# Tuning a nanobody against a bacterial DNA alkylation repair protein

The target is a DNA alkylation repair protein from Bacillota, and the sequence used here may be just one domain of it. The site is a mostly helical surface where hydrophobic side chains lie among polar and charged ones.

Target sequence: MDKYNKMRILFEQYSNSEKAREMSKYMRNMFKFYGIPTPIRKSLYKDFLKEEKQSKQVDWNFLNQCFQDEHREFQYLVYDYLIKLNKFLSYEDISKIENYIRNKQWWDTIDFFDQELEPLG

Starting nanobody (VHH): QVQLQESGGGLVQAGGSLRLSCAASGSSISGYVPGWYRQAPGKLRELVAAIPDDTYTYYADSVKGRFTISRDNAKNTVYLQMNSLKAEDTAVYYCNAFRLLSSGLYDYWGQGTQVTVSS

Co-folded model of the target and the binder:
């Protein structure tokens, strides 16, 4: 089973339909949510990200699979992954990152993204 | 490899208390996220409580204030203290421990222990 499907199984185990509806309403119903609060969501993949960083390279296939998922928590995971591995990004990767930013409307992470990844550009 | 075994289930009157234990063997679970799930007849399994990290606990709304999850890493054991039990708490309770790494999802489950709350 690939990394994306393992992550999806874990997100499904922690899903909460009431919180998902609340989060979706906050985002004007533009996105689906599993309903996993941010502290819990980050805890679910902290060891995964630590191990991904030890590989010293970005797994773009994994990120693309996460980004294509309709649930917003995967968009937050893509963002957290890129922040965690930011020193392994290059100028050639900037177009991939810009594509993510322009798709899925990452407005709630834009200022934070500018602070963490601006030195690359 | 980790093996999980639940104990402490049984029949209890409404308003009573039970303490479930989940003993782990084979390896330490100190790096894992422990959780308790339950499944009532004809219903889907639901997450009841978990410890996503050392200082943070999760509870389903239906059990908040009545149930307490804890762990004792020295005994390689996870507990669920269940107070003020209600008939709707009747279910098979399963212990879970997971750890997600880039190399794999390590997701271990116990066999389950029956909790029956009588009116």
């Amino acid at each position: 089973m690939d990394k994306y499907n393992k992550m999806r199984i874990l997100f499904e185990q922690y899903s909460n339909s009431e919180k998902a509806r609340e989060m979706s309403k906050y985002m004007r119903n533009m996105f689906k949510f599993y309903g996993i609060p941010t502290p819990i969501r980050k805890s679910l993949y902290k060891d995964f990200l630590k191990e991904e960083k030890q590989s010293k390279q970005v797994d773009w296939n994994f990120l693309n699979q996460c980004f294509q998922d309709e649930h917003r928590e995967f968009q937050y995971l893509v963002y957290d992954y890129l922040i965690k591995l930011n020193k392994f990004l290059s100028y050639e990767d900037i177009s991939k990152i810009e594509n993510y930013i322009r798709n899925k409307q990452w407005w709630d992470t834009i200022d934070f993204f500018d602070q963490e990844l601006e030195p690359l550009g | 490899q980790v093996q999980l075994q639940e104990s402490g289930g049984g029949l209890v009157q409404a308003g009573g208390s039970l303490r479930l234990s989940c003993a782990a063997s084979g390896s330490s679970i100190s790096g894992y996220v422990p959780g308790w799930y339950r499944q009532a007849p004809g219903k889907l399994r639901e997450l009841v409580a978990a410890i996503p990290d050392d200082t943070y606990t999760y509870y389903a709304d239906s059990v908040k204030g009545r149930f307490t999850i804890s762990r004792d890493n020295a005994k390689n054991t996870v507990y669920l203290q269940m107070n003020s039990l209600k008939a709707e708490d009747t279910a098979v309770y399963y212990c879970n421990a997971f750890r997600l790494l880039s190399s794999g999802l390590y997701d271990y489950w116990g066999q389950g222990t029956q909790v029956t709350v009588s009116s």

Residues are numbered sequentially along each chain, not by an antibody scheme. All structures and outcomes here are computed predictions, and none has been checked by experiment.

At the start, the binder's CDR3 makes most of the contact. Its Phe98 lies against target Leu10, Tyr14 and Leu44, its Arg99 pairs with target Asp47, and its Leu100 rests on target Met7, Leu10 and Phe48. In CDR2, Tyr58 meets target Ile40. Each round mutates the parent, meaning the best binder so far, and is judged against it.

## The CDR3 core and its neighbours

Round 1 puts asparagine in place of Arg99 in CDR3, and is predicted to diminish binding sharply. The arginine forms a salt bridge with target Asp47, which a short, neutral asparagine cannot reproduce. That is a plausible cause, but the variant has no reliable modelled placement in which to check it. The starting design remains the parent.

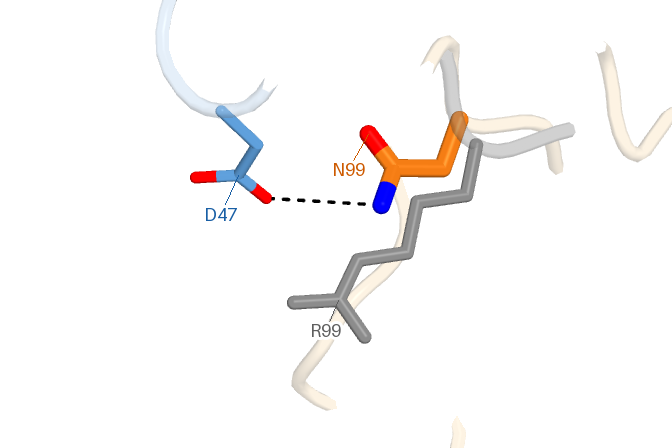
Asparagine in place of Arg99 near target Asp47, with the old side chain gray, the new one orange and target residues blue. Here and below, any dashes link polar atoms that lie close in one sampled model; the text goes by what most predictions agree on, which may be fewer bonds.

In round 2, leucine in place of Phe98 is predicted to boost binding. This CDR3 residue stays against target Leu10 and Tyr14, giving up Leu44 and picking up Gln13. Elsewhere, binder Tyr37 gains a hydrogen bond to target Gln13, and binder Asp53 comes against target Ser43. A smaller hydrophobic side chain may let the surrounding surfaces settle closer. The variant becomes the parent.

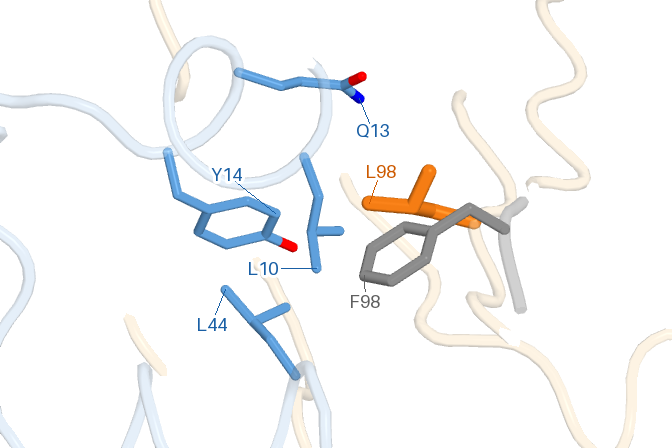
Leucine in place of Phe98, with target Leu10, Gln13, Tyr14 and Leu44.

Round 3 combines isoleucine in place of Gly31 in CDR1 with lysine in place of Asn96 and glutamine in place of Arg99 in CDR3. The set is predicted to diminish binding greatly and is dropped. Position 31 still only grazes target Asp47, and Lys96 keeps the hydrogen bond to target Gln13. Gln99, however, loses the salt bridge and hardly reaches Asp47. The packing on target Ser43 and Gln13 gained in round 2 also goes. Losing the arginine is a reasonable suspect given round 1, though its share cannot be separated here.

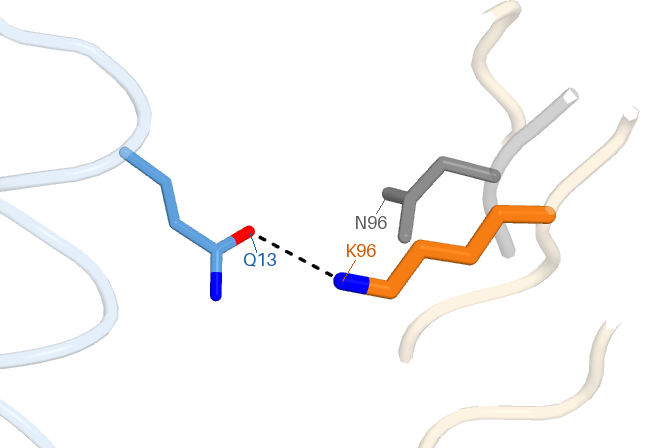
Lysine in place of Asn96, beside target Gln13.

## The flanking contacts of the three loops

Valine in place of Tyr58, in CDR2, is predicted to diminish binding severely in round 4. Both side chains rest on target Ile40, so the contacts do not explain the drop. Valine lacks the ring's reach and its hydroxyl, but whether either matters is uncertain. Tyr58 stays.

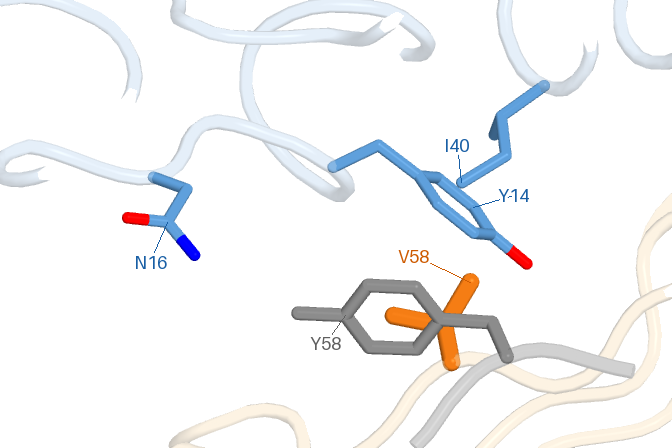
Valine in place of Tyr58, with target Tyr14, Asn16 and Ile40.

Round 5 tries isoleucine in place of Val33 in CDR1, and predicted binding is essentially unchanged. Valine just brushes target Tyr14, while the longer isoleucine lies against target Leu44. The hydrophobic pairing is chemically sensible but brings no clear benefit, so the parent stands.

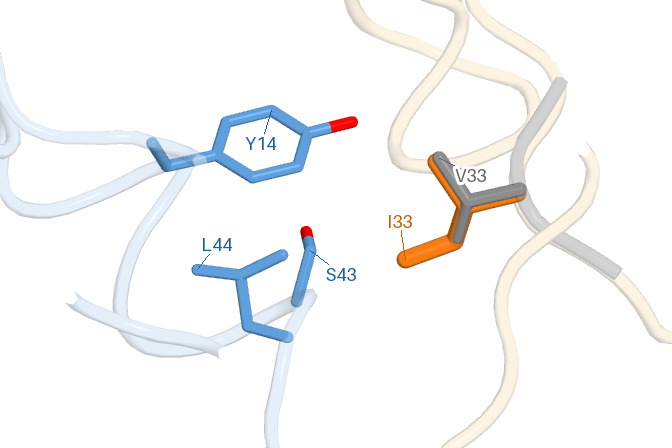
Isoleucine in place of Val33, with target Tyr14, Ser43 and Leu44.

With alanine in place of Gly104 in CDR3, round 6 is predicted to boost binding. Neither residue does more than skim target Lys6, and the changes appear elsewhere. Binder Tyr37 and Ser102 gain hydrogen bonds to the backbones of target Gln13 and Phe48, respectively, and binder Leu100 reaches Lys6, while binder Asp53 leaves target Ser43. Alanine allows fewer backbone conformations than glycine, so it may steady the loop in a useful shape. Ala104 is carried forward.

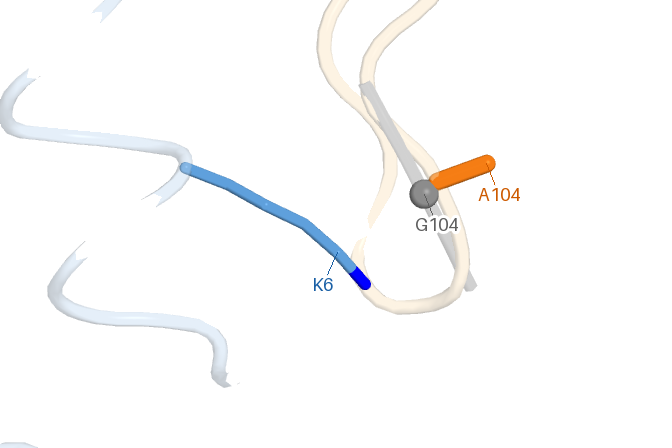
Alanine in place of Gly104, near target Lys6.

Round 7 places phenylalanine in place of Tyr56 in CDR2 and leaves predicted binding about level. The ring keeps its contact with target Pro39 and adds Ile40. The hydroxyl seems to matter little beside these nonpolar residues, and the mutation is not adopted.

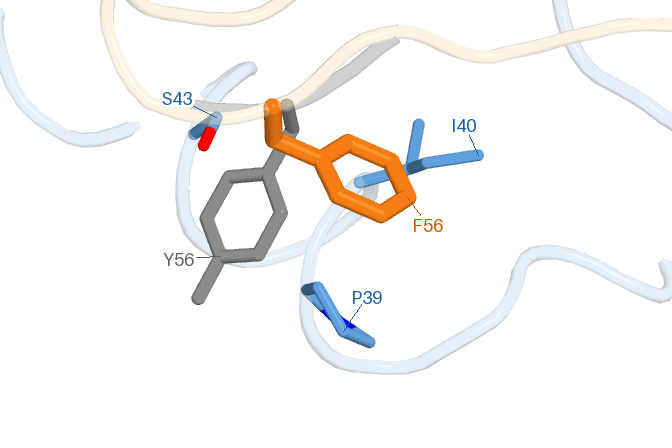
Phenylalanine in place of Tyr56, with target Pro39, Ile40 and Ser43.

## Target Gln13 and the adjoining hydrophobic patch

Asparagine in place of Asp107, late in CDR3, is predicted to boost binding in round 8. Both residues hydrogen bond to target Gln13, so no new contact accounts for the gain. Asparagine can donate as well as accept hydrogen bonds, and a neutral amide is generally cheaper to remove from water than a carboxylate. Either property might help, and Asn107 joins the parent.

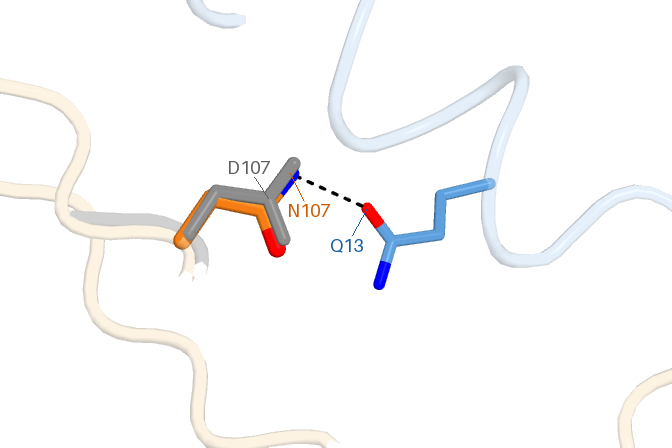
Asparagine in place of Asp107, beside target Gln13.

Round 9 brings tryptophan in place of Tyr58, tyrosine in place of Leu98 and glycine in place of Leu100. Together they are predicted to diminish binding heavily. Gly100 retains the backbone hydrogen bond to target Phe48 but loses all of the leucine's packing on target Lys6, Met7, Leu10 and Phe48. Tyr98 shifts from target Leu10 toward Leu44 and Ser43, hydrogen bonding to the latter, while Trp58 spreads across target Pro37, Pro39 and Ile40. Binder Tyr37 also loses its side-chain hydrogen bond to target Gln13. Uncovering the hydrophobic patch and crowding position 98 could both contribute, but no mutation is isolated. None is kept.

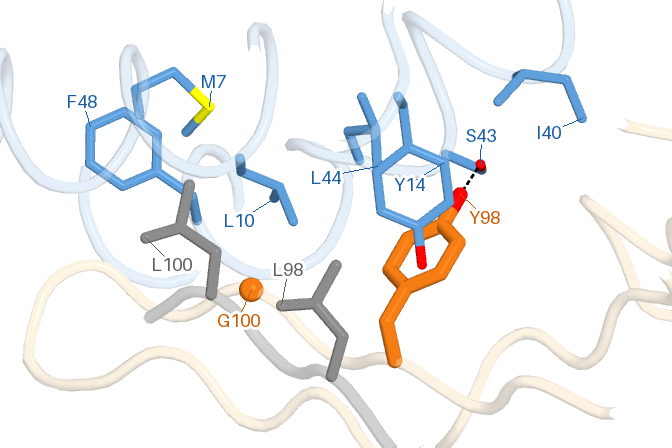
Glycine in place of Leu100 and tyrosine in place of Leu98, with target residues including Met7, Leu10, Tyr14, Ser43 and Phe48.

Methionine in place of Val33 makes little difference to predicted binding in round 10. Like isoleucine, it trades a glancing contact with target Tyr14 for packing on Leu44. Binder Pro52 and Leu98 also gain contacts with target Ser43 and Gln13, respectively. More contact does not automatically make a better design, and Val33 remains.

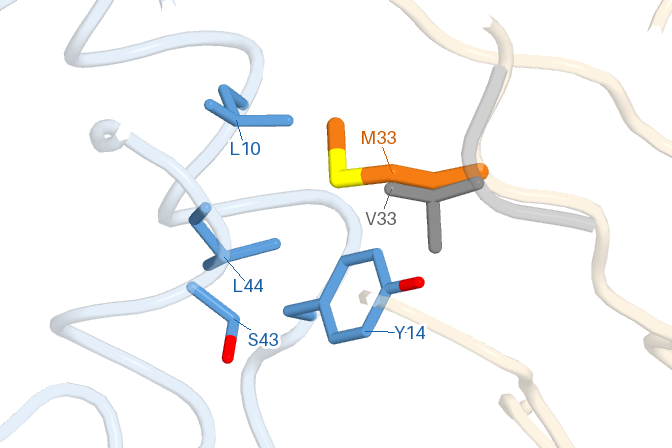
Methionine in place of Val33, with target Leu10, Tyr14, Ser43 and Leu44.

## The CDR3 tip

Round 11 introduces valine in place of Leu105, which is predicted to diminish binding. Leucine lies along target Lys6 and Ile9, whereas the shorter valine meets Leu10 instead. Binder Tyr58 and Leu98 gain packing on target Pro37 and Leu44, but binder Ala50 leaves target Tyr14, and binder Asp61 loses its salt bridge to target Lys19. Leucine's reach may help set how the whole nanobody sits. The parent keeps it.

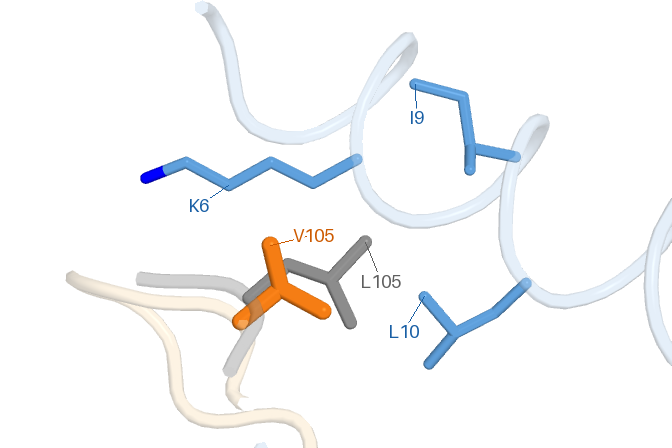
Valine in place of Leu105, with target Lys6, Ile9 and Leu10.

In round 12, isoleucine in place of Ser103 is predicted to diminish binding. The serine's backbone hydrogen bonds to target Lys6, while isoleucine makes only faint contact with target Lys6 and Glu51. A bulky, beta-branched side chain may push the backbone out of the geometry that bond needs. Ser103 is retained.

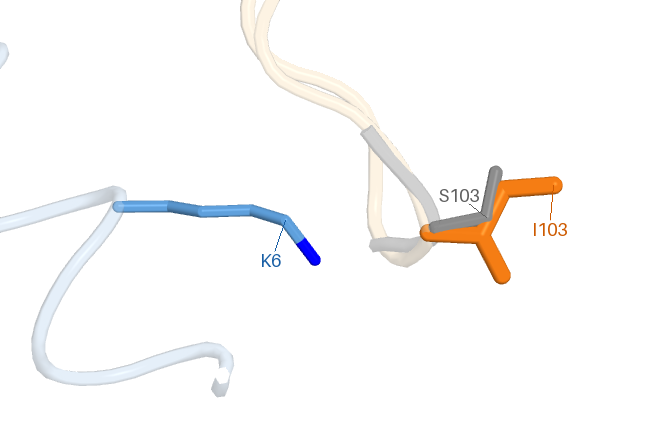
Isoleucine in place of Ser103, near target Lys6.

Round 13 has leucine in place of Tyr58, lysine in place of Leu101 and glutamine in place of Ser102, a combination predicted to diminish binding drastically. In the parent, Tyr58 touches target Ile40 and Leu101 touches target Glu51. Ser102 sits against target Phe48 and hydrogen bonds to Glu52 and, through its backbone, to Glu51. Lysine might look attractive near these acids, but the variant cannot be placed on the target with confidence, so its contacts and the cause are unknown. It is discarded.

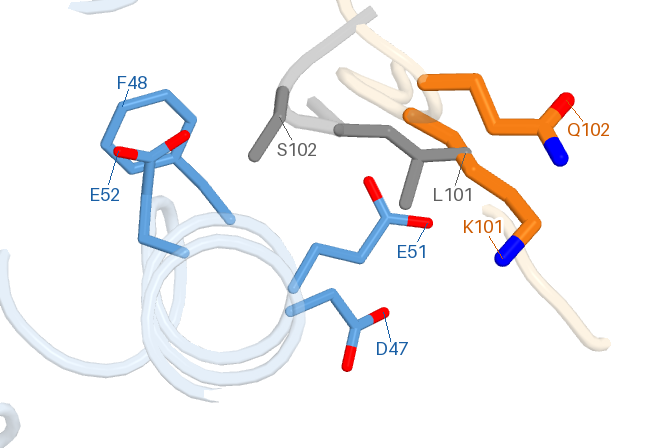
Glutamine in place of Ser102 and lysine in place of Leu101, overlaid on the parent's pose, with target Asp47, Phe48, Glu51 and Glu52.

## The central patch and its rims

Round 14 uses methionine in place of Pro34 in CDR1, glycine in place of Tyr56 in CDR2 and valine in place of Leu98 in CDR3. The trio is predicted to boost binding. Met34, like the proline, only grazes target Tyr14. Gly56 gives up the ring's contacts with target Pro39 and Ile40, and Val98 holds on to target Leu10 and Tyr14. Around them, binder Val33 now settles on target Tyr14 and Leu44, and binder Pro52 on target Ser43, while binder Tyr58 leaves Ile40. Less bulk may allow a closer fit, but the credit belongs to the set. All three enter the parent.

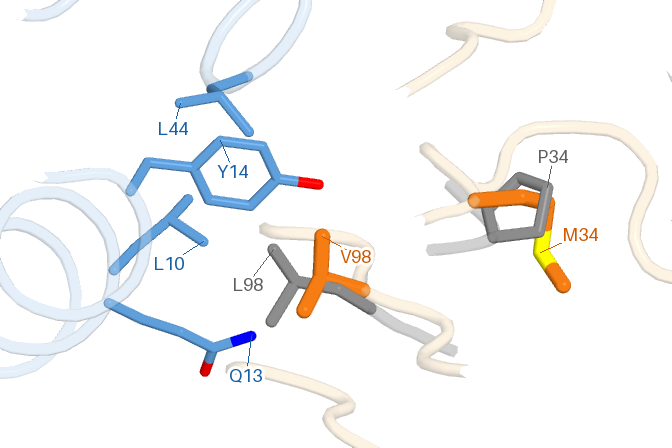
Valine in place of Leu98 and methionine in place of Pro34, with target Leu10, Gln13, Tyr14 and Leu44.

Isoleucine in place of Leu101, arginine in place of Ser102 and leucine in place of Asn107 make up round 15, which is predicted to diminish binding steeply. Ile101 keeps target Glu51 but loses Asp47. Arg102 forms a salt bridge with target Glu52, yet also brings its positive charge near target Lys3. Leu107 cannot make the side-chain hydrogen bond to target Gln13, binder Asn96 loses its own bond there, and binder Ala50 leaves target Tyr14. Repulsion and lost contacts may together outweigh the new salt bridge. The parent is unchanged.

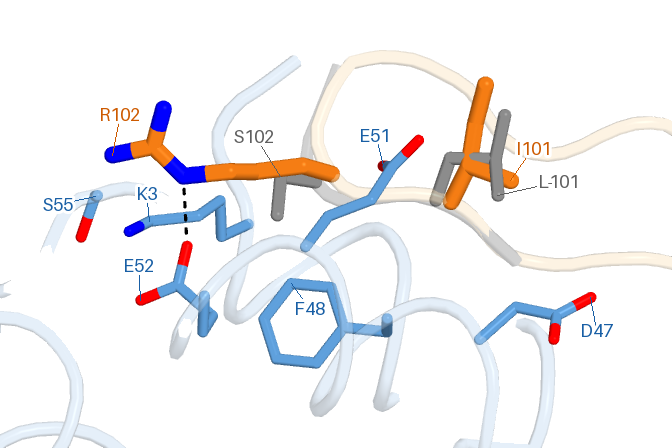
Arginine in place of Ser102 and isoleucine in place of Leu101, with target residues including Lys3, Asp47, Glu51 and Glu52.

Round 16 sets tryptophan in place of Leu100, asparagine in place of Leu101 and tyrosine in place of Leu105. This is predicted to diminish binding by a wide margin. Between them, the parent's leucines cover target Lys6, Met7, Ile9 and Leu10 on one side and Asp47, Phe48 and Glu51 on the other. Large rings may not fit there, and asparagine offers less nonpolar surface, but no dependable complex emerges to support either idea. The leucines stay.

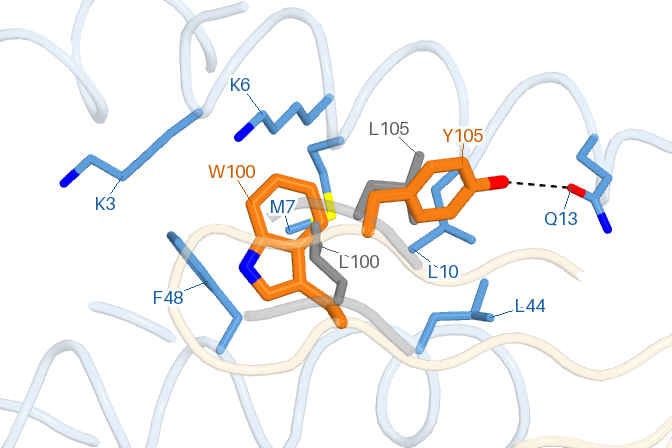
Tryptophan in place of Leu100 and tyrosine in place of Leu105, with target residues including Lys6, Met7, Leu10 and Phe48.

With threonine in place of Tyr58, round 17 leaves predicted binding much as it was. In this parent the tyrosine hydrogen bonds to target Asn16 and rests on Pro37. Threonine meets target Ile40 instead, and the backbone of binder Thr55 gains a hydrogen bond to target Ser43. The contrast with the similarly sized valine in round 4 could reflect threonine's hydroxyl or the changed parent. The mutation is not taken up.

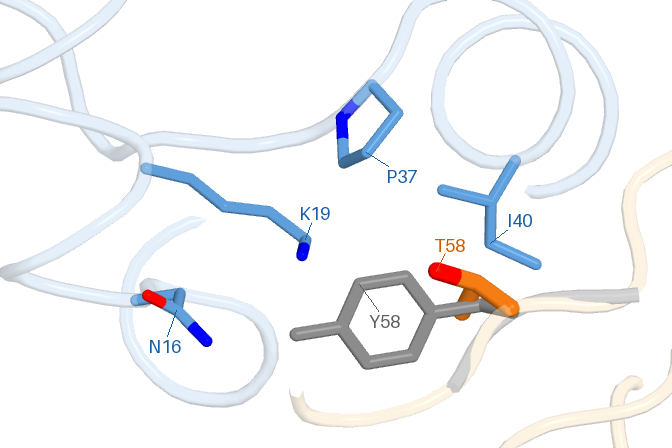
Threonine in place of Tyr58, with target Asn16, Lys19, Pro37 and Ile40.

## The interface as a whole

The best design is the one from round 14, with predicted binding far better than at the start. It differs from the original by Met34, Gly56, Val98, Ala104 and Asn107.

Final nanobody: QVQLQESGGGLVQAGGSLRLSCAASGSSISGYVMGWYRQAPGKLRELVAAIPDDTGTYYADSVKGRFTISRDNAKNTVYLQMNSLKAEDTAVYYCNAVRLLSSALYNYWGQGTQVTVSS

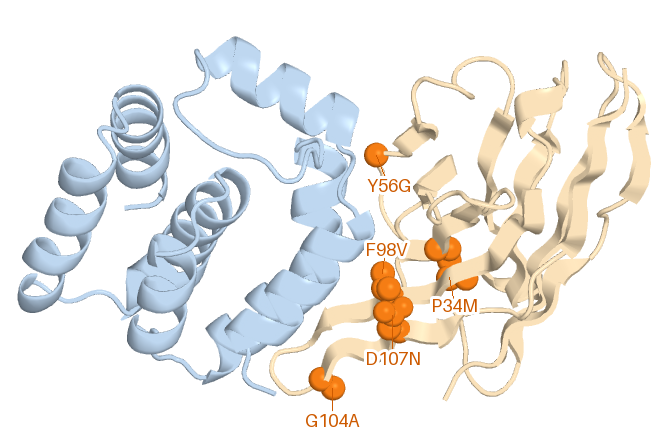
The final complex, with the target pale blue, the binder pale orange and side chains that differ from the start as orange spheres.

The predictions favor a binder whose CDR3 lays aliphatic side chains across the target's helices. That means leucine at 100 over target Met7, Leu10 and Phe48, and leucine at 105 reaching target Lys6 and Ile9. At 98, leucine is favored over phenylalanine, and valine works alongside Met34 and Gly56. Support for Leu100, Leu101 and Ser102 is less direct, since they change only in combinations.

Around that core, the predictions favor arginine at 99 facing target Asp47, serines at 102 and 103 for the tip's hydrogen bonds, and alanine over glycine at 104. Target Gln13 is best served by a neutral amide at 107, together with binder Tyr37 and Asn96. Position 33 tolerates larger hydrophobic residues without gain, and position 56 need not be aromatic in the final setting. Tyrosine is the safest choice at 58, with threonine comparable in the final design.

The changes to avoid, by these predictions, are replacing Arg99 with a neutral amide, shortening Leu105 to valine, and putting isoleucine at 103 or valine at 58. Combinations that add large rings to the CDR3 core or a positive charge near target Lys3 also fare poorly, even where the model shows new contacts.